The target was a dynein light chain from chickpea (Cicer arietinum), and the binder was an antibody Fv.

Target sequence: MTKTKRKKNASEDPTENPISMSPPPPSSPQRPSDPPKKIIIINADMGRDMQWEAFDISVTVFEHFSEDRTIAEEIKSEFDRIYGPTWHCIVGRNFGSFVTHKPNHFVYFYLERKAVLLFKYG

Starting design: VH: QVQLKQSGPGLVQPSQSLSITCTVSGFSLSSYHIHWVRQSPGKGLEWLGVIGAYGLTDYNTPFTSRLSINKDNSKSQVFFKMNSLQSNDTAIYYCARDGDSPGEGLAYWGQGTLVTVSA VL: DILLTQSPVILSVSPGERVSFSCRASQSIDNKLHWYQQRTNGSPRLLIKYATTLQSGIPSRFSGSGSGTDFTLSINSVESEDIADYYCQQTFDRPYTFGAGTKLELK

Co-folded model of the target and the binder:
Amino acid sequence: MTKTKRKKNASEDPTENPISMSPPPPSSPQRPSDPPKKIIIINADMGRDMQWEAFDISVTVFEHFSEDRTIAEEIKSEFDRIYGPTWHCIVGRNFGSFVTHKPNHFVYFYLERKAVLLFKYG
Amino acid sequence: QVQLKQSGPGLVQPSQSLSITCTVSGFSLSSYHIHWVRQSPGKGLEWLGVIGAYGLTDYNTPFTSRLSINKDNSKSQVFFKMNSLQSNDTAIYYCARDGDSPGEGLAYWGQGTLVTVSA
Amino acid sequence: DILLTQSPVILSVSPGERVSFSCRASQSIDNKLHWYQQRTNGSPRLLIKYATTLQSGIPSRFSGSGSGTDFTLSINSVESEDIADYYCQQTFDRPYTFGAGTKLELK
Repeated sequence: MTKTKRKKNASEDPTENPISMSPPPPSSPQRPSDPPKKIIIINADMGRDMQWEAFDISVTVFEHFSEDRTIAEEIKSEFDRIYGPTWHCIVGRNFGSFVTHKPNHFVYFYLERKAVLLFKYG
Repeated sequence: QVQLKQSGPGLVQPSQSLSITCTVSGFSLSSYHIHWVRQSPGKGLEWLGVIGAYGLTDYNTPFTSRLSINKDNSKSQVFFKMNSLQSNDTAIYYCARDGDSPGEGLAYWGQGTLVTVSA
Repeated sequence: DILLTQSPVILSVSPGERVSFSCRASQSIDNKLHWYQQRTNGSPRLLIKYATTLQSGIPSRFSGSGSGTDFTLSINSVESEDIADYYCQQTFDRPYTFGAGTKLELK
């Protein structure tokens, strides 16, 4: 069967500040041999094409690496290459965040059991 | 040189499946997205979907239930399959690649595959 | 979906004249608007990317302008080889969408 990945229309968590990040919601597991991985968009100020780029890169990076720092570095490096510097990426299960970002250059989403925060600033 | 070559024309009976192979050269499928676009008298140019450099697909909403795009990077081939064709699916189907960066326009196009769905 | 409205449907001009093609978006798409030429029996050919940037290999008589919702493709001196259909396309949001096209013909 042909593998398909659907984009998820994100809705903002009404308990979270759009610019600041509360601790992430509970994670859900996924295995590489399963159906396409589920992505849950928590908050985005980013065009859908660029969001999809983040998802395309992240699915493969998560398959090849398990260390959060390495995953974040790979995603950030690809976005710098494609869209120009300076991007920042944070990957993990439990973190709070509050960042300044360029308009239309921010996405916060879950892939499997981990949160990915990706934004451009500087 | 960048080239995209598509499998030949097709006559398809109603409710049958359409399969097109897009064979690329001059670039790596692991580095570029491949889009599918069709052109029909009724709806003109219509974006159908994309398979990313890393393999993620995204389909235009009307086609999500019957379209699948796959690829084999080692063979430089992209496979387009659409099920349940009807007469209004008669069109020229194209595979196309972005320019140097994603979203900057479709710089390279296949020659097109005319698909006729008999009425 | 973002609607692109092209006008006019047909442009009839004499060789050497300046011609302009209009594309209007149903919402702001910044500069994410691209122009294509399609000759009879040919595949679309990218002319202009990001509203104003000439694609490599395209003659300098072609130019693009506009941002936001109103975009223009221009040919400053039409040649017989320019007889074709012209389409705009946006990549601001998915699904990508195209205009219905403008046919250029010679008088």

The site was a largely helical surface where Trp52, Phe55 and Ile57 lay among the charged Arg48, Asp49, Glu53 and Asp56, with Thr60, Glu78 and Arg81 to Tyr83 alongside. Binder residues carry H: or L: for the heavy or light chain, target residues have no prefix, and numbering is sequential along each chain. All structures and changes in binding described here were predicted, and none was measured.

The first trial, H:Tyr59→Leu, was predicted to be harmless. Neither side chain at this CDR-H2 position held a steady contact with the target, so there was apparently little to lose or gain. The starting design remained the best design so far.

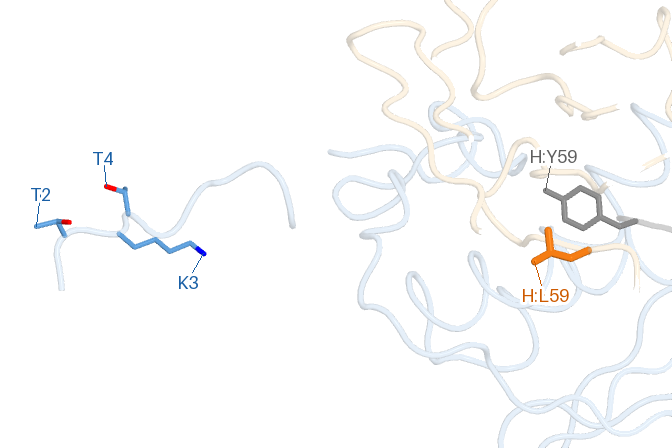
H:Tyr59→Leu with target Thr2, Lys3 and Thr4; in the close-ups the old side chain is gray, the new one orange and the target's residues blue. Dashes in these pictures mark polar contacts in a single prediction; the text goes by what most predictions agree on, which may be fewer bonds.

L:Arg94→Ser was predicted to bind more weakly and was dropped. From CDR-L3, the arginine had formed a salt bridge with Asp49 and lain against Trp52. Serine, short and uncharged, kept neither contact, which probably accounted for the loss.

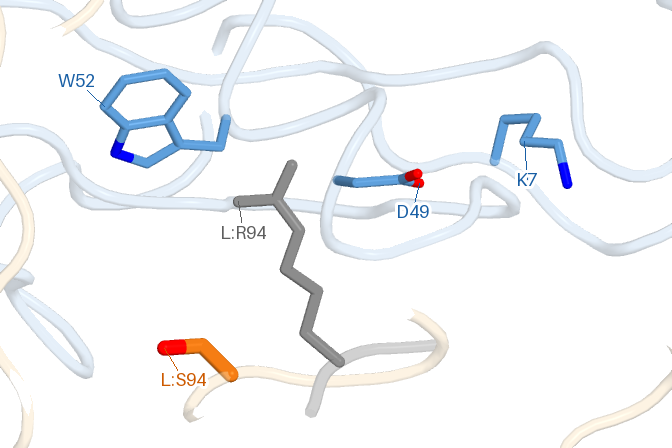
L:Arg94→Ser with target Asp49 and Trp52.

H:Val50→Ala left predicted binding about the same and was not adopted. The valine, in CDR-H2, had rested on Trp52, whereas alanine had no lasting contact. That small hydrophobic touch seemed to contribute little.

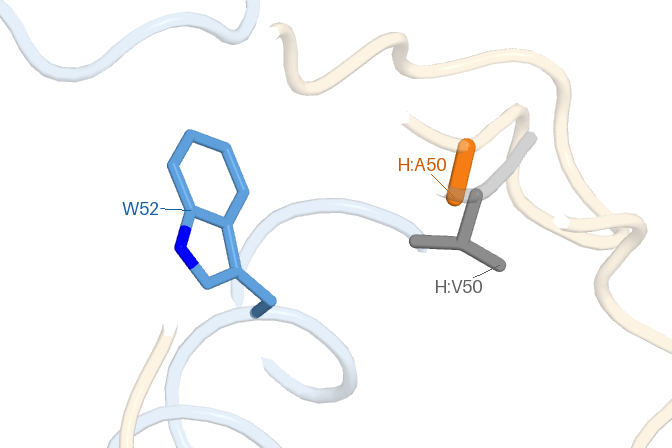
H:Val50→Ala with target Trp52.

H:Leu56→Val + L:Arg94→Gly was strongly disfavored by the calculation. The CDR-H2 leucine had packed against Trp52, Phe55 and Asp56, with its backbone hydrogen-bonded to Asp56. The variant could not be placed reliably on the target. Shortening the leucine and removing the arginine's charge could both have hurt, but their shares could not be separated.

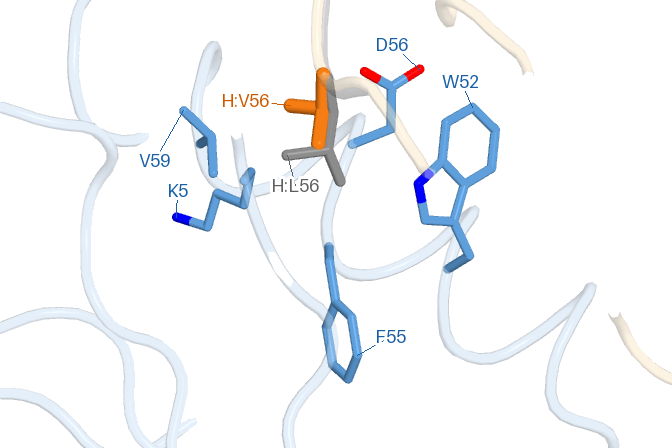
H:Leu56→Val, laid onto the earlier design's pose, with target Trp52, Phe55 and Asp56.

L:Asp93→Arg was predicted to be harmful. The CDR-L3 aspartate had sat against Arg48, while the new arginine only grazed Asp49. A positive charge was plausibly a poor neighbor for Arg48.

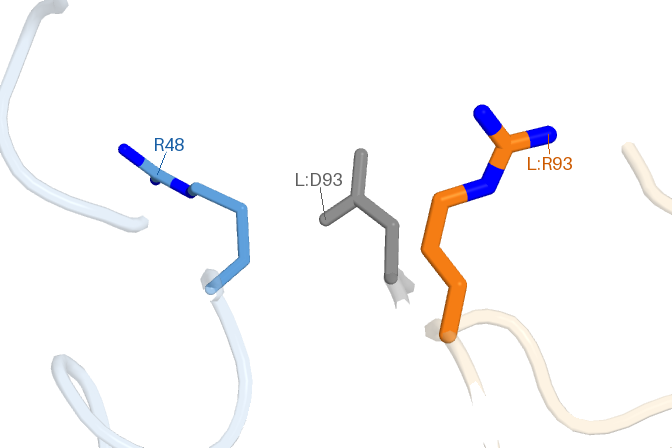
L:Asp93→Arg with target Arg48.

With H:Thr57→Val, the calculation showed no real preference. Both residues merely brushed Trp52 from CDR-H2, so exchanging a hydroxyl for a methyl group changed little. The starting design stayed in place.

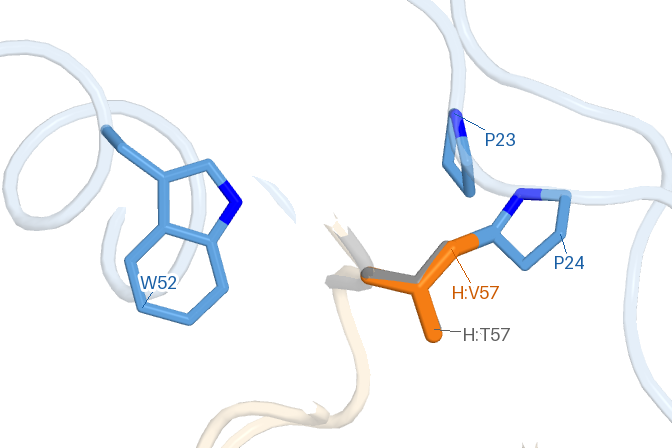
H:Thr57→Val, with the old binder laid onto the new pose, and target Trp52.

H:Tyr54→Trp + L:Asp93→Glu was predicted to bind more weakly. The CDR-H2 tyrosine had packed against Asp56, Ile57 and Thr60 and hydrogen-bonded to Glu78, with backbone bonds to Asp56 and Thr60. Tryptophan, bulkier and lacking the hydroxyl, lost Ile57, Glu78 and the backbone bond to Thr60. The glutamate kept the negative charge but lost touch with Arg48. Either mutation could have been responsible.

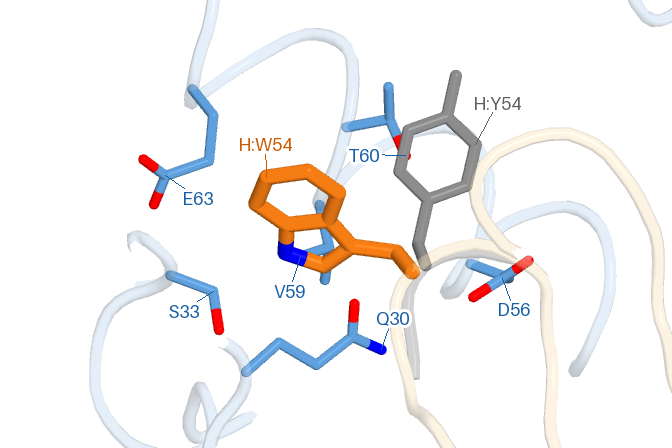
H:Tyr54→Trp, with the old binder laid onto the new pose, and target Asp56 and Thr60.

H:Gly103→Arg was disfavored by the calculation. This CDR-H3 glycine had only skimmed Asp49. Although arginine would complement that charge, no dependable binding mode emerged. The loop may have needed glycine's flexibility or small size, but there were no contacts from which to judge.

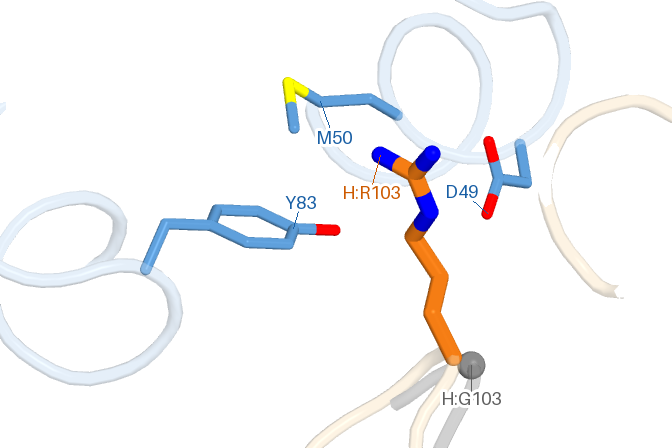
H:Gly103→Arg with target Asp49, Met50 and Tyr83.

H:Asp58→Glu was predicted to bind much more tightly. The CDR-H2 aspartate had simply leaned on Trp52. Glutamate kept that packing and added a hydrogen bond to it as the pose adjusted. The extra methylene presumably brought the carboxylate within reach of the indole NH. This became the best design so far and the basis for what followed.

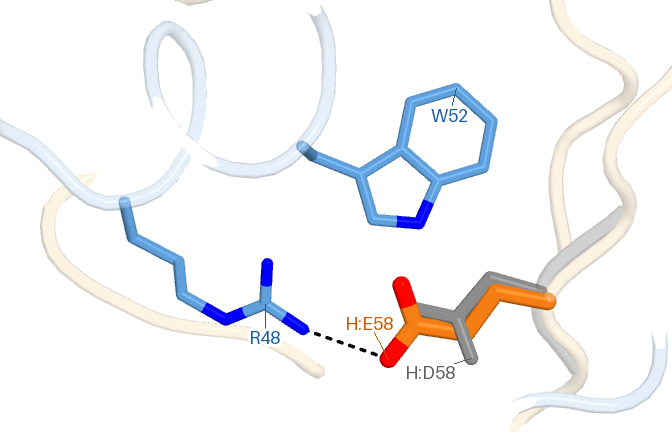
H:Asp58→Glu, with the old binder laid onto the new pose, and target Arg48 and Trp52.

H:Tyr54→Asp + H:Leu56→Ile was predicted to be very harmful, and the complex had no convincing pose. Aspartate removed the aromatic ring and brought a negative charge toward Asp56 and Glu78. Isoleucine, branched close to the backbone, may have fitted Trp52 and Phe55 less well than leucine. Neither explanation was tested alone.

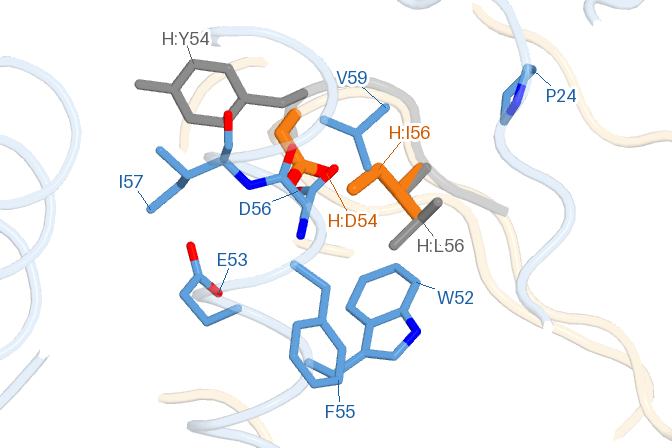
H:Tyr54→Asp + H:Leu56→Ile, laid onto the earlier design's pose, with target Trp52, Phe55, Asp56 and Ile57.

L:Arg94→Ile was predicted to bind far more weakly than the best design so far. Isoleucine still lay against Trp52 but could not form the salt bridge to Asp49. The binder shifted, losing the hydrogen bonds from H:Glu58 to Trp52 and from L:Tyr96 to Asp49, as well as a salt bridge from L:Asp93 to Arg48. The arginine appeared to hold its neighbors in register.

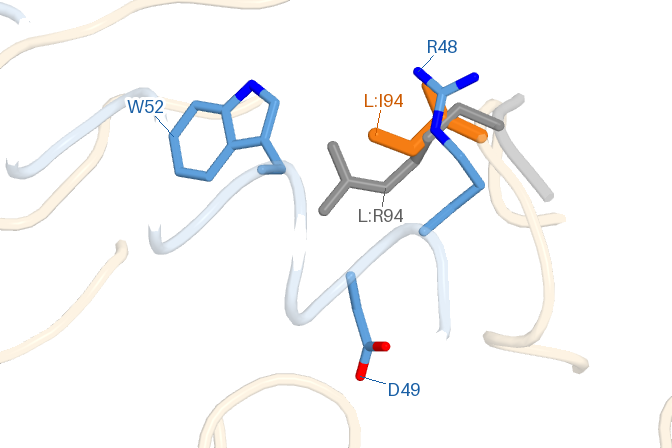
L:Arg94→Ile with target Arg48, Asp49 and Trp52.

The calculation disfavored H:Val50→Lys. Lysine packed against Trp52 as valine had, so the contacts did not explain the result. Since alanine had been tolerated, the cost may have come from crowding a long, charged side chain into the interface without a partner.

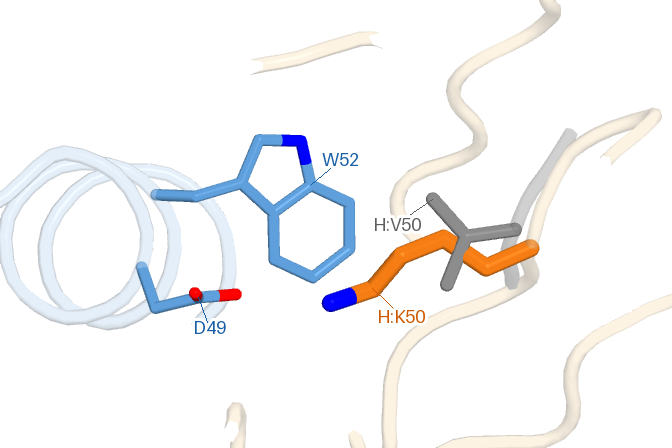
H:Val50→Lys with target Asp49 and Trp52.

L:Arg94→Leu was predicted to be very harmful. Leucine touched Arg48, Asp49 and Trp52, but the salt bridge was gone. The altered pose added contacts with Ile82, Gly47 and Asn104, yet broke the backbone bonds from H:Ala53 and H:Gly55 to Asp56 and the bond from H:Tyr54 to Glu78. The extra contacts apparently could not replace these polar ones.

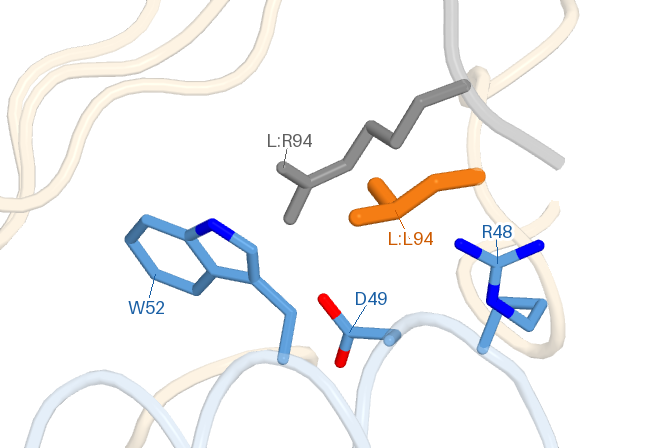
L:Arg94→Leu with target Arg48, Asp49 and Trp52.

L:Arg94→Tyr was strongly disfavored by the calculation. The ring rested on Trp52 and H:Pro102 gained contact with Ile82, but Asp49 lost both its salt bridge and its hydrogen bond from L:Tyr96. Small, aliphatic and aromatic replacements had all fared worse than arginine, pointing to its charge as the missing ingredient.

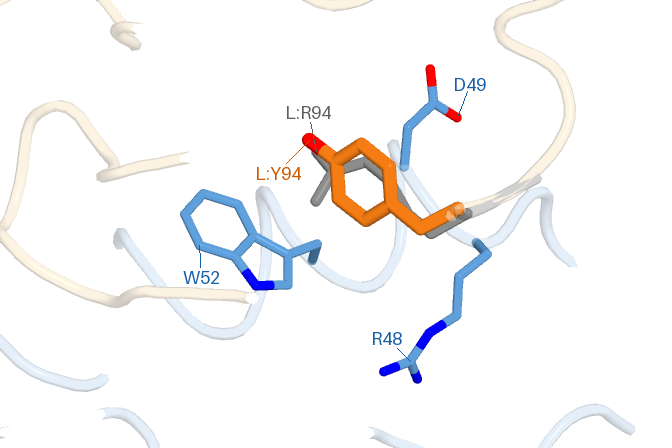
L:Arg94→Tyr, with the old binder laid onto the new pose, and target Arg48, Asp49 and Trp52.

H:Ser31→Arg + L:Thr91→Asn was predicted to be helpful. In CDR-L3, threonine had hardly reached Asp49, whereas asparagine hydrogen-bonded to it, as suits an amide beside a carboxylate. In CDR-H1, serine had just grazed Arg81, and arginine packed against it despite their like charges. H:Pro102 also picked up Ile82. Neither mutation could be credited alone, and both were carried into the new best design so far.

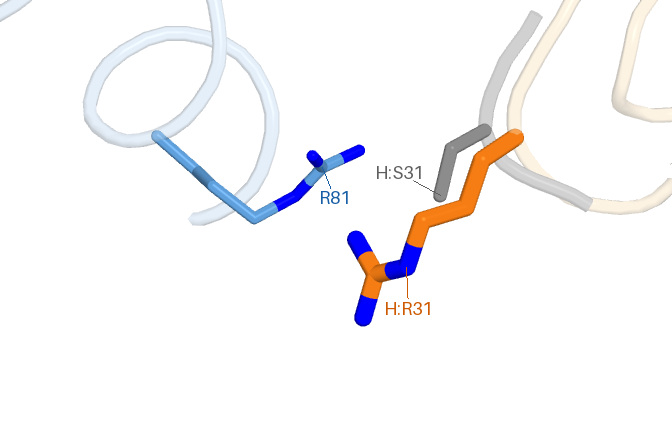
H:Ser31→Arg with target Arg81.

H:His33→Asn was predicted to bind more tightly and was kept. The CDR-H1 histidine had packed against Trp52 and hydrogen-bonded to Glu53, and asparagine retained only the hydrogen bond. In the shifted pose, H:Pro102 packed against Glu53 and L:Asn91 against Asp49, although H:Asp98 drew near the like-charged Glu53. The smaller side chain may have let the surrounding loops settle closer.

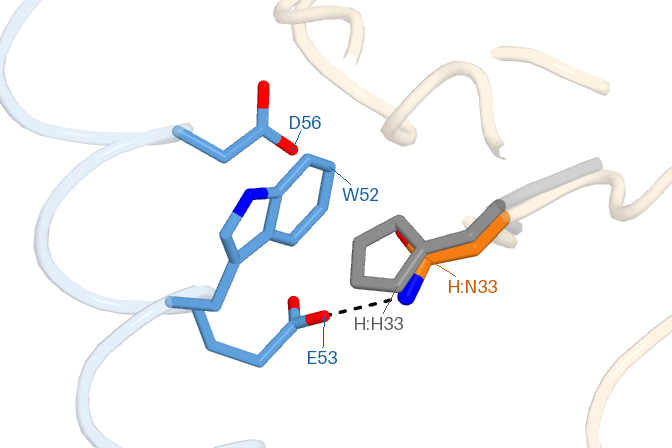
H:His33→Asn with target Trp52, Glu53 and Asp56.

That design was the best overall. It carried H:Ser31→Arg + H:His33→Asn + H:Asp58→Glu + L:Thr91→Asn and was predicted to bind much more tightly than the start, with a confidently modelled interface.

Final design: VH: QVQLKQSGPGLVQPSQSLSITCTVSGFSLSRYNIHWVRQSPGKGLEWLGVIGAYGLTEYNTPFTSRLSINKDNSKSQVFFKMNSLQSNDTAIYYCARDGDSPGEGLAYWGQGTLVTVSA VL: DILLTQSPVILSVSPGERVSFSCRASQSIDNKLHWYQQRTNGSPRLLIKYATTLQSGIPSRFSGSGSGTDFTLSINSVESEDIADYYCQQNFDRPYTFGAGTKLELK

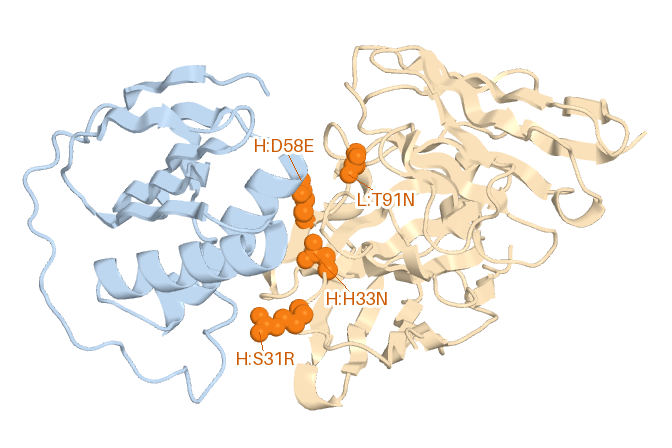
The whole final complex, with the target pale blue, the binder pale orange and the side chains that differ from the start as orange spheres.

Against this target, the predictions favored well-placed polar partners. Asp49 was best served by arginine at L:94, backed by hydrogen bonds from L:Tyr96 and L:Asn91. Glutamate at H:58 reached Trp52 and, in the final model, joined L:Asp93 in pairing with Arg48. A small amide at H:33 suited Glu53. H:Tyr54 and H:Leu56 supplied aromatic and aliphatic packing along the helix while the CDR-H2 backbone gripped Asp56, though these residues were only changed in paired mutations. H:Pro102 covered Glu53, Ile82 and Tyr83.

The predictions argued against uncharged residues at L:94, even ones that packed well, and against long basic side chains at H:50, H:103 or L:93. They were indifferent to alanine at H:50, valine at H:57 and leucine at H:59.